The surface of the target that the binder covers is a mostly greasy patch. Leucines, a phenylalanine and an alanine from one helix lie beside a strand carrying valine, leucine and alanine, and loops and a second helix add glutamates and lysines around them. The target is a response regulator from Acetobacteraceae, a family of proteins that relay signals in bacteria, and the chain used here may be one domain of it. The binder is a nanobody, a single antibody domain that binds mainly through three loops, CDR1 to CDR3.

Target sequence: MLNGKRILVVEDEFVVSMMLEDVLTDAGAMVLGPAVSVRDALGLLDVAMLDGGVSAAVLDLRLGRENGIVVADALRKCGVPYVFTTGLGEFAELEQHEDAPVLAKPYSLRGLMQTLEKLLLDGNRFVMSPDDARQTKVPETH

Starting nanobody sequence: QVQLQESGGGLVQAGGSLRLSCAASGSDSIIDMMGWYRQAPGKQREFVAISKDDETDYAGSVKGRFTISRDNAKNTVYLQMNSLEPEDTAVYYCNVWEGGFRYWGQGTQVTVSA

Folding the sequences together gives this model.
Amino acid sequence: MLNGKRILVVEDEFVVSMMLEDVLTDAGAMVLGPAVSVRDALGLLDVAMLDGGVSAAVLDLRLGRENGIVVADALRKCGVPYVFTTGLGEFAELEQHEDAPVLAKPYSLRGLMQTLEKLLLDGNRFVMSPDDARQTKVPETH
Amino acid sequence: QVQLQESGGGLVQAGGSLRLSCAASGSDSIIDMMGWYRQAPGKQREFVAISKDDETDYAGSVKGRFTISRDNAKNTVYLQMNSLEPEDTAVYYCNVWEGGFRYWGQGTQVTVSA
């Protein structure tokens, strides 16, 4: 359950973004976005961090021709935990974000919800400041 | 908690072959992705190969020489390394993803002599 959580969704495919919004809203979350581009995502993040914060983000690594890594960098700087959704051909791009959870497409919405719930429970352990990120071991599991 | 057991590393001459194995245990859920990373002395860890179902992908530096495969009944991933070069010398790490979260093996040393 995600009651009271503010979830940034960064996804440029319309059908996927609508399905994410529906499932997250049904779970009690407030959906920020969906953002369809890096520019949209960074703008929403800036505004939300001044007004209510962001609990976690769901981030598609490929946004049309853009790379979502820039958004992941910003999320990490803000202390916002995130989960990537990505295709297999994009895994080399995740080197600087090795500690973030990843769901490879095609993923189930149930799997995404479970990942988000675990991420929010232990969020501080999965997303660290840039100074600490490379020394963090695999996060504790319940 | 997922536990990873790597094997198959060792010393080999350039042009030779090795096969790495990594068995995952301690998971009651499906292991989604399995893969390999490596870290050469003094360098950052780098992606080598990844497998999900029947799809695979490789780093450009190993494509055509390395083949990833898996045995889902045993939760085991393999890396067949052919035409080895001294530049392939590294500690090779197994990865698995369960529930979106990545787990790392302890690593196995591969040394390729000229």

Residues are numbered sequentially along each chain as shown, not by an antibody scheme. The structures are computed models, and every judgement of binding is read from those models rather than measured in a laboratory.

In the starting model, the binder's M33 (CDR1), I50, K52 and D57 (CDR2), W97 (CDR3) and F47 (framework) lie over the target's helix from L88 to L94 and the neighbouring strand. The binder's R45 forms a salt bridge with the target's E98, and R102 and W104 pack against that same residue. In CDR3, the backbones of G99 and G100 hydrogen-bond to the target's T115 and V102, while F101 sits among P101, T115, K118 and L119. Each round below changes the running best, the highest-ranked design up to that point.

The first round makes the mutation M33L in CDR1. The binder's M33 packs on the target's L88, F91, V102 and A104, all nonpolar. The variant ranks higher than the starting design and becomes the running best. L33 keeps only the contacts with F91 and A104, so the contact list does not explain the gain; one possibility is that leucine, less flexible than methionine, gives up less freedom on binding.

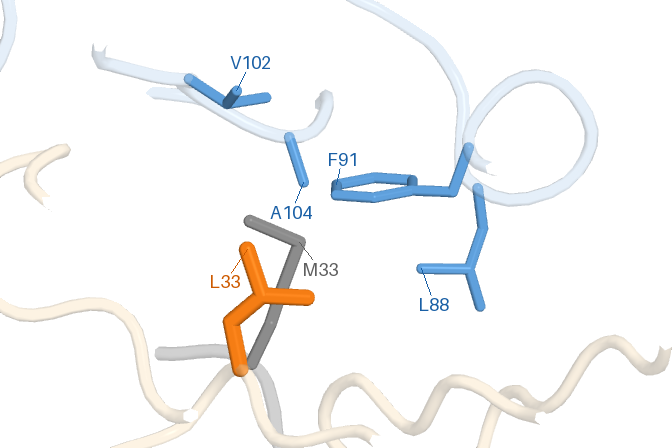
Close-up of M33L, with the old side chain in gray, the new one in orange and the target's L88, F91, V102 and A104 in blue. Here and below, any dashes link polar atoms that lie close in one sampled model; a bond that most other predictions lack is treated as absent in the text.

The next round joins two mutations in CDR3, R102W/Y103S. The binder's R102 packs on the target's E98, its opposite in charge, while Y103 only grazes K118. The double mutant scores far below the running best, which is kept. The model finds no reliable placement for either new residue. Losing a positive charge beside E98 may contribute, but the two changes cannot be separated here.

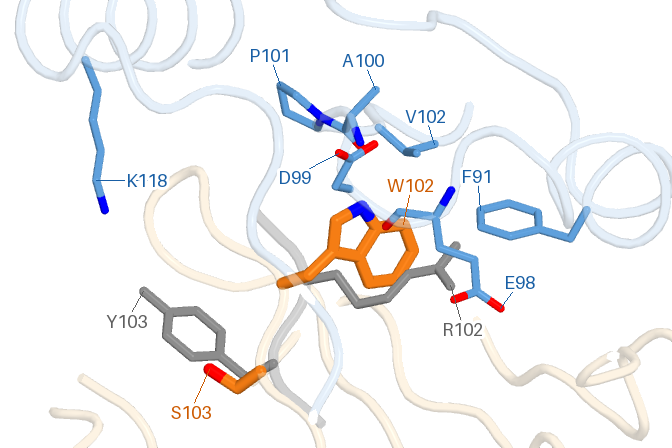
R102W/Y103S laid onto the earlier design's pose, near the target's F91, E98, D99, A100, P101, V102 and K118.

In CDR2, the mutation D57S replaces an acidic residue that packs on the target's G89. Predicted affinity is essentially unchanged, and the running best stays in place. The side chain of S57 hydrogen-bonds to the backbone of the target's L88 and packs on that residue too. Serine is small and polar, so it probably fits where aspartate did, with the new contact offsetting the lost one.

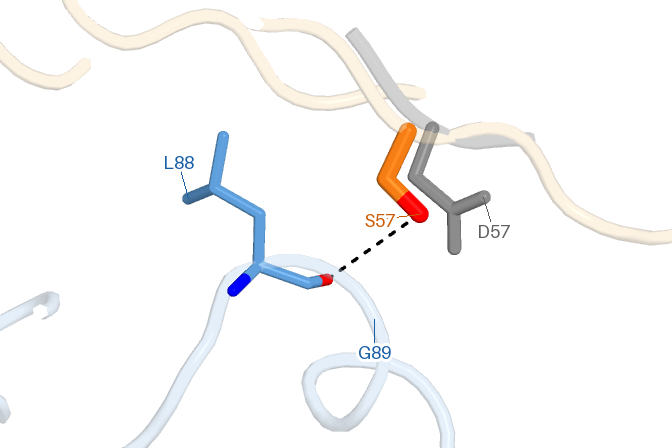
Close-up of D57S beside the target's L88 and G89.

The same position is then given a larger, nonpolar side chain, D57I, again in place of the aspartate that packs on the target's G89. This variant is predicted to weaken binding greatly, and it is not carried forward. I57 has no dependable position in the model. Isoleucine is bulkier than aspartate or serine and its side chain cannot hydrogen-bond, either of which may make it a poor fit here.

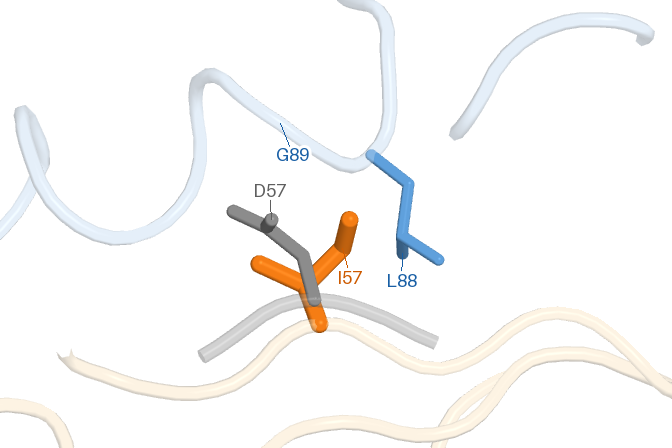
Close-up of D57I beside the target's L88 and G89.

D57I/F101N pairs that CDR2 mutation with one in CDR3. The binder's D57 packs on the target's G89, and its F101 packs on P101, T115, K118 and L119. The pair ranks far lower than the running best, which remains unchanged. Neither new side chain is placed with confidence. D57I alone has already scored far below, so this round cannot show how much F101N adds, though asparagine does lack the broad nonpolar face of phenylalanine.

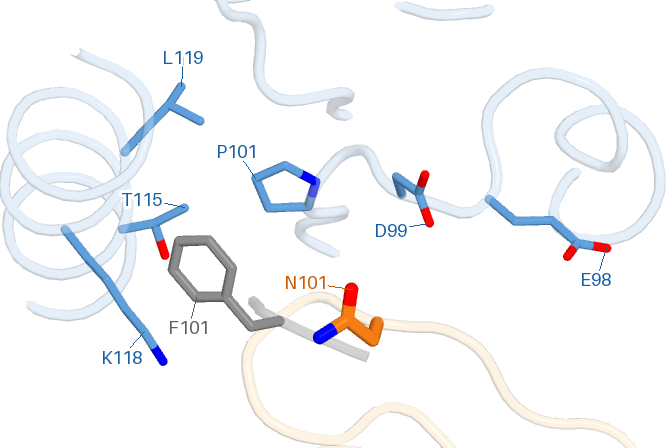
Close-up of F101N near the target's E98, D99, P101, T115, K118 and L119.

F101M tests the CDR3 position by itself. The phenylalanine it replaces packs on the target's P101, T115, K118 and L119. Predicted affinity is far lower, so F101 is retained. No trustworthy pose emerges for M101. Methionine is nonpolar and fairly large, which suggests that greasiness alone is not enough and that the flat aromatic ring matters.

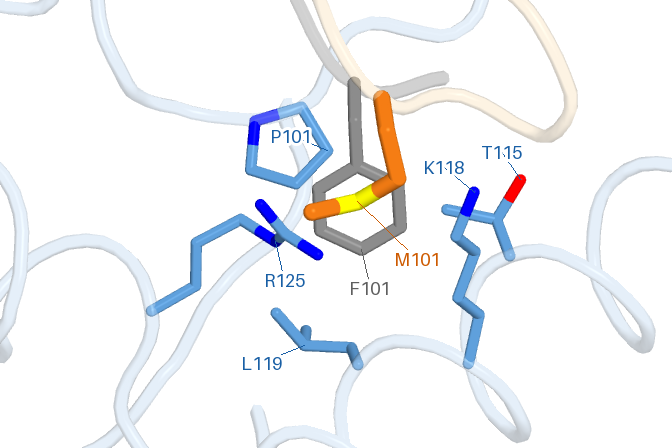
Close-up of F101M near the target's P101, T115, K118, L119 and R125.

Back in CDR1, L33V trims the residue that now packs on the target's F91 and A104. It scores far below the running best, and L33 stays. V33 still reaches F91 but loses A104; the binder's F47 also loses its contact with F91, while E55 gains one with L88. Valine's shorter side chain probably fills this part of the surface less well.

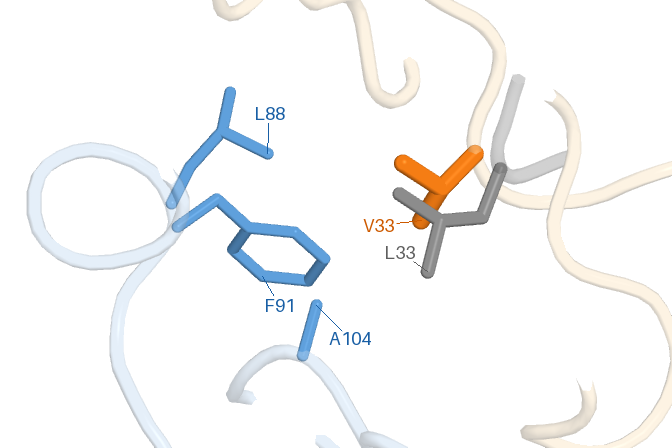
Close-up of L33V near the target's L88, F91 and A104.

E55I/T56L changes two neighbours in CDR2, and both old residues touch the target's L88 only lightly. The pair is predicted to weaken binding by a wide margin and is set aside. I55 packs more fully on L88, L56 still makes only slight contact, and the whole binder shifts in the model. More nonpolar contact at L88 therefore does not help by itself, and the shift may account for the loss, though neither mutation can be blamed separately.

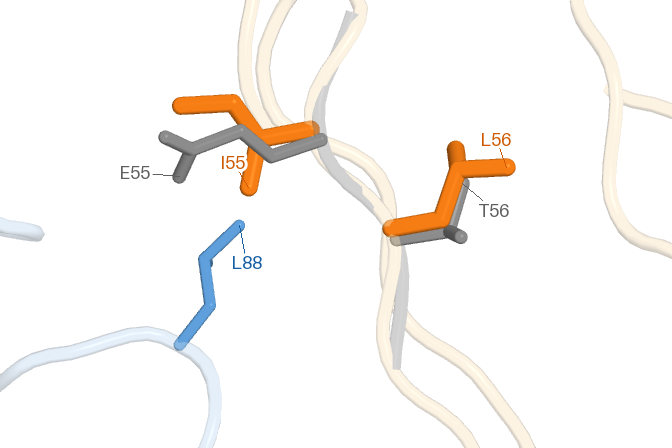
Close-up of E55I/T56L beside the target's L88.

I50V shortens a CDR2 side chain that packs on the target's L88 and F91. The variant ranks level with the running best, which is left as it is. V50 packs on the same two residues. Both side chains are branched and nonpolar, so the smaller one probably still covers enough of this surface.

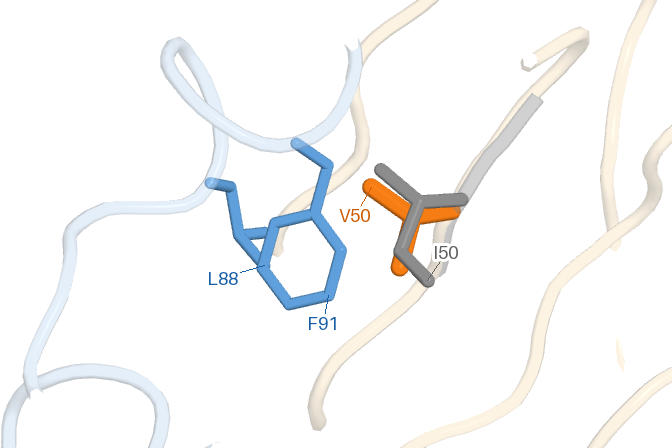
Close-up of I50V near the target's L88 and F91.

In CDR3, G100E puts a long, charged side chain where the binder had none. The backbone of G100 hydrogen-bonds with the backbone of the target's V102. Predicted affinity falls far below that of the running best, and G100 is kept. E100 has no well-defined place in the model. A likely reason is that there is little space for a side chain beside this backbone contact.

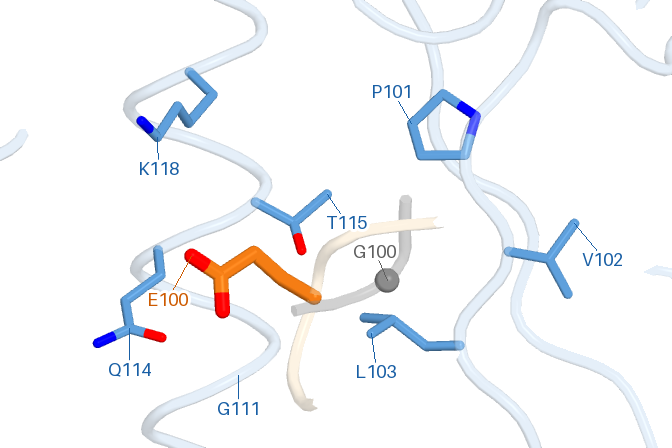
Close-up of G100E near the target's P101, V102, L103, G111, Q114, T115 and K118.

L33A/G99L shortens one residue and lengthens another. The binder's L33 packs on the target's F91 and A104, while G99 holds T115 through a backbone hydrogen bond. The double mutant scores far below, leaving the running best unchanged. A33 makes no lasting contact with the target, and the binder's F47 loses F91; L99 preserves the bond to T115. The lost nonpolar contact at position 33 is a plausible cause, but this pair alone cannot prove it.

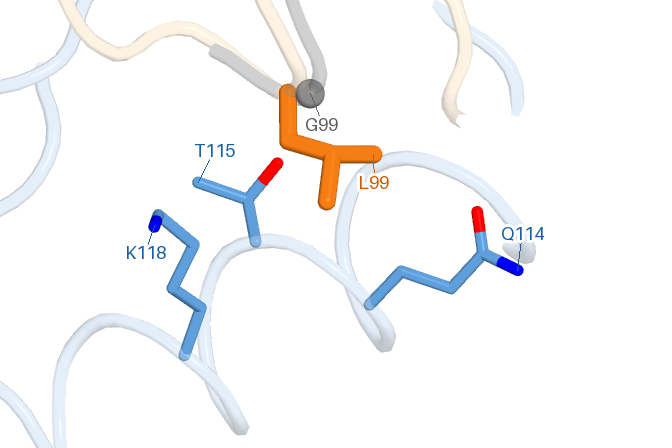
Close-up of G99L near the target's Q114, T115 and K118.

F101E places an acid where the binder's F101 packs on the target's P101, T115, K118 and L119. It ranks far lower than the running best and is dropped. The model gives E101 no settled position. The nearby K118 could in principle attract a negative charge, but glutamate offers no aromatic ring to the nonpolar P101 and L119.

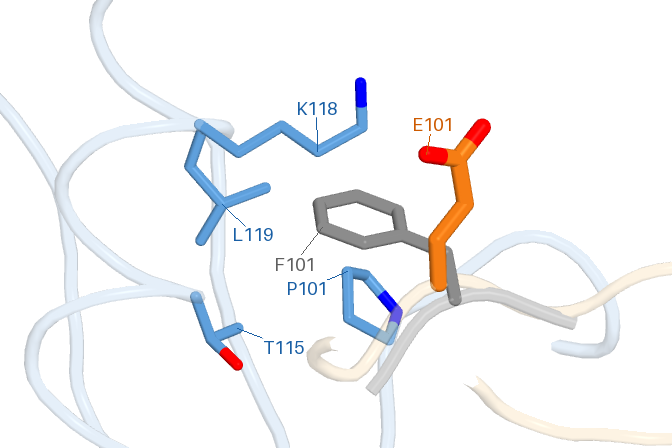
Close-up of F101E near the target's P101, T115, K118 and L119.

G99L is now made alone. The binder's G99 has only its backbone hydrogen bond to the target's T115. The variant is predicted to strengthen binding and becomes the new running best, now carrying L33 and L99. The bond to T115 remains, and the leucine side chain packs on Q114 and K118. It probably covers the carbon-rich parts of those two residues, which glycine has no side chain to reach.

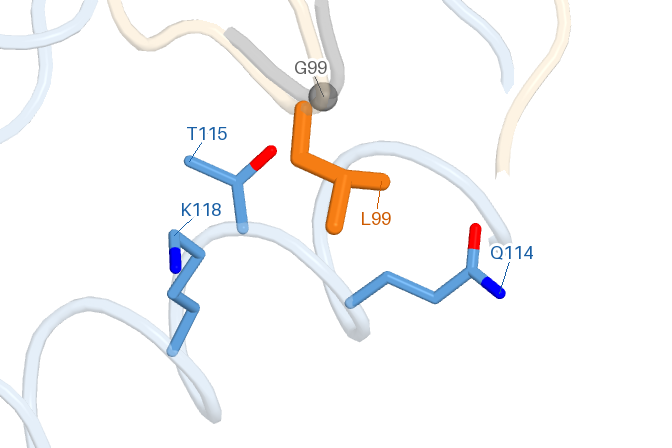
Close-up of G99L near the target's Q114, T115 and K118.

W97V/F101E alters two aromatic residues in CDR3. In the running best, the binder's W97 packs on the target's F91, and F101 packs on P101, K118, L119 and R125. The pair scores far below, and both aromatics are kept. V97 packs on V102 instead of F91, and E101 forms a salt bridge with K118. The binder's Y37 and R102 also gain contacts with E98, and R102 gains one with V102. These additions apparently do not make up for the lost aromatic packing, though the share of each mutation is unknown.

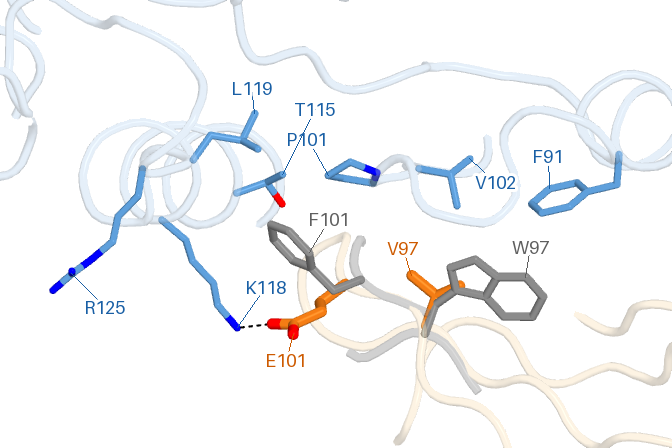
Close-up of F101E/W97V near the target's F91, P101, V102, T115, K118, L119 and R125.

G100M puts a long nonpolar side chain at the glycine whose backbone hydrogen-bonds with that of the target's V102. Predicted affinity is much lower, and the running best holds. The bond to V102 survives, and M100 packs on V83, P101, V102, T115, K118 and L119. But the binder's L99 loses its backbone bond to T115, and F101 loses P101 and L119. The added bulk probably displaces these neighbours.

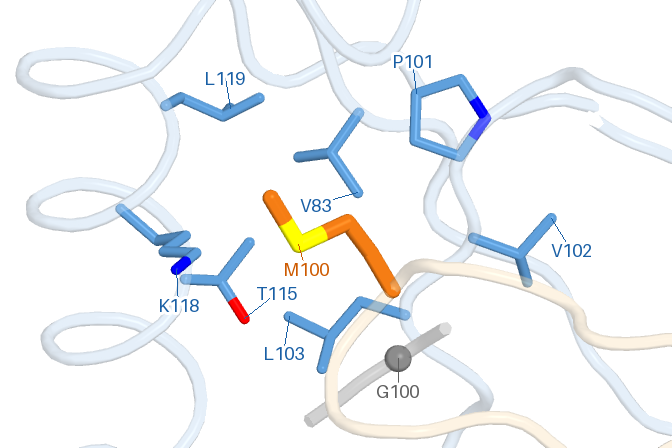
Close-up of G100M near the target's V83, P101, V102, L103, T115, K118 and L119.

D57S/Y103V combines a CDR2 mutation with one in CDR3. The binder's D57 packs on the target's G89, and Y103 barely meets K118. The pair ranks above the running best and replaces it. The side chain of S57 hydrogen-bonds to the backbone of L88 and packs on it; V103 makes no steady contact, while the side chain of R102 gains a hydrogen bond to the backbone of E98. These polar contacts may help, but D57S made no difference in an earlier background and Y103V was never tried alone, so the credit stays shared.

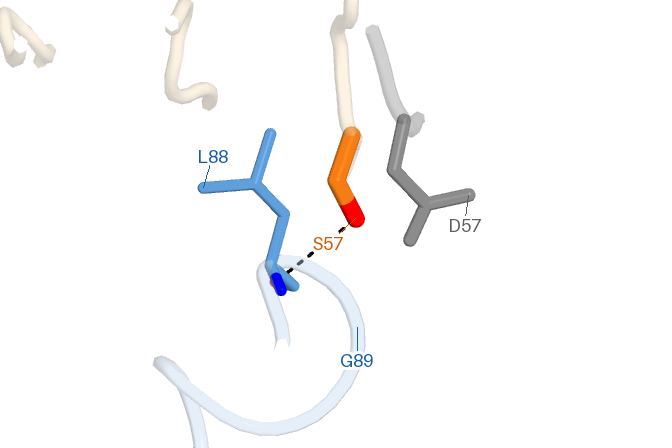
Close-up of D57S beside the target's L88 and G89.

L33A/D54E again shortens the CDR1 residue that packs on the target's F91 and A104, and lengthens an acidic CDR2 residue that has no steady contact with the target. The double mutant is predicted to weaken binding greatly, and it is not adopted. A33 loses both contacts, E54 gains none, and the binder's K52 no longer packs on P106. Alanine is probably too small to cover the nonpolar surface at F91 and A104, although D54E has not been tested separately.

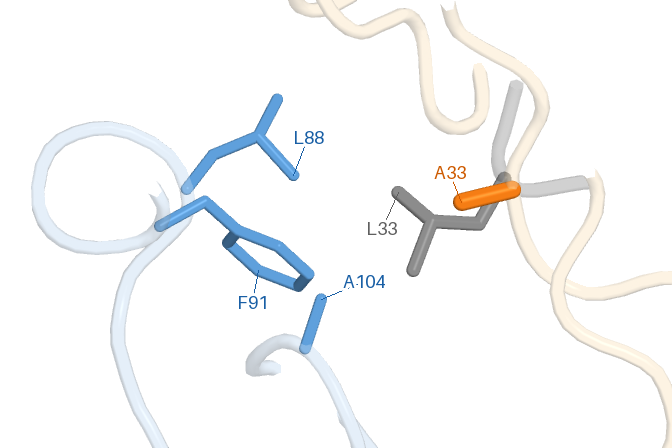
Close-up of L33A near the target's L88, F91 and A104.

The overall best is therefore the design from the D57S/Y103V round, which carries M33L, G99L, D57S and Y103V. It ranks far above the starting nanobody, and its modelled interface is held with moderate confidence.

Final nanobody sequence: QVQLQESGGGLVQAGGSLRLSCAASGSDSIIDLMGWYRQAPGKQREFVAISKDDETSYAGSVKGRFTISRDNAKNTVYLQMNSLEPEDTAVYYCNVWELGFRVWGQGTQVTVSA

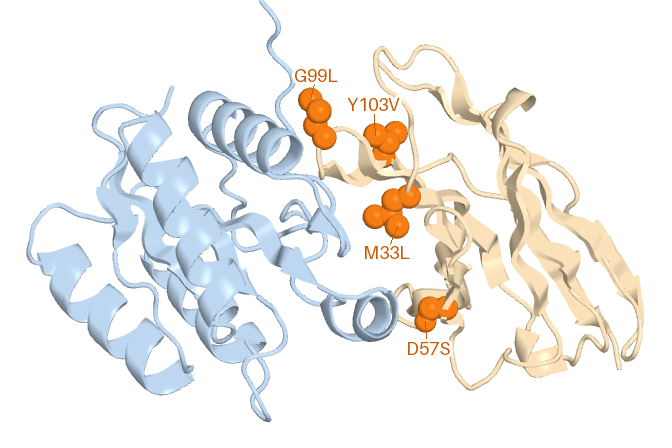
The whole final complex, with the target in pale blue, the binder in pale orange and the side chains that differ from the start as orange spheres.

For this target, the predictions favor a nonpolar core with a few well-placed polar contacts. Over the target's F91 and A104, binder position 33 wants a side chain as long as leucine, which ranks above methionine; valine falls far lower, as do both pairs containing alanine. Position 50 accepts isoleucine or valine against L88 and F91.

In CDR3, the predictions ask for phenylalanine at position 101, beside the target's P101, K118 and L119. Methionine and glutamate each score far below it, and asparagine does no better in a pair, so neither grease nor charge alone is a substitute. Position 100 should remain glycine, since both larger residues tried there rank far lower. Next to it, position 99 gains from leucine, which reaches Q114 and K118 while its backbone keeps T115. W97 is best kept against F91, though its replacement was tried only together with F101E.

At position 57, a small polar or acidic residue suits the surface near L88 and G89, and isoleucine should be avoided. Extra grease at positions 55 and 56 is also a risk, though those two were changed only together. R102 is worth keeping near E98, with the caution that its one replacement came paired with Y103S. The binder's R45, F47, K52 and W104 also line the modelled interface, but none was mutated, so their contacts are a reason for care rather than proof of need.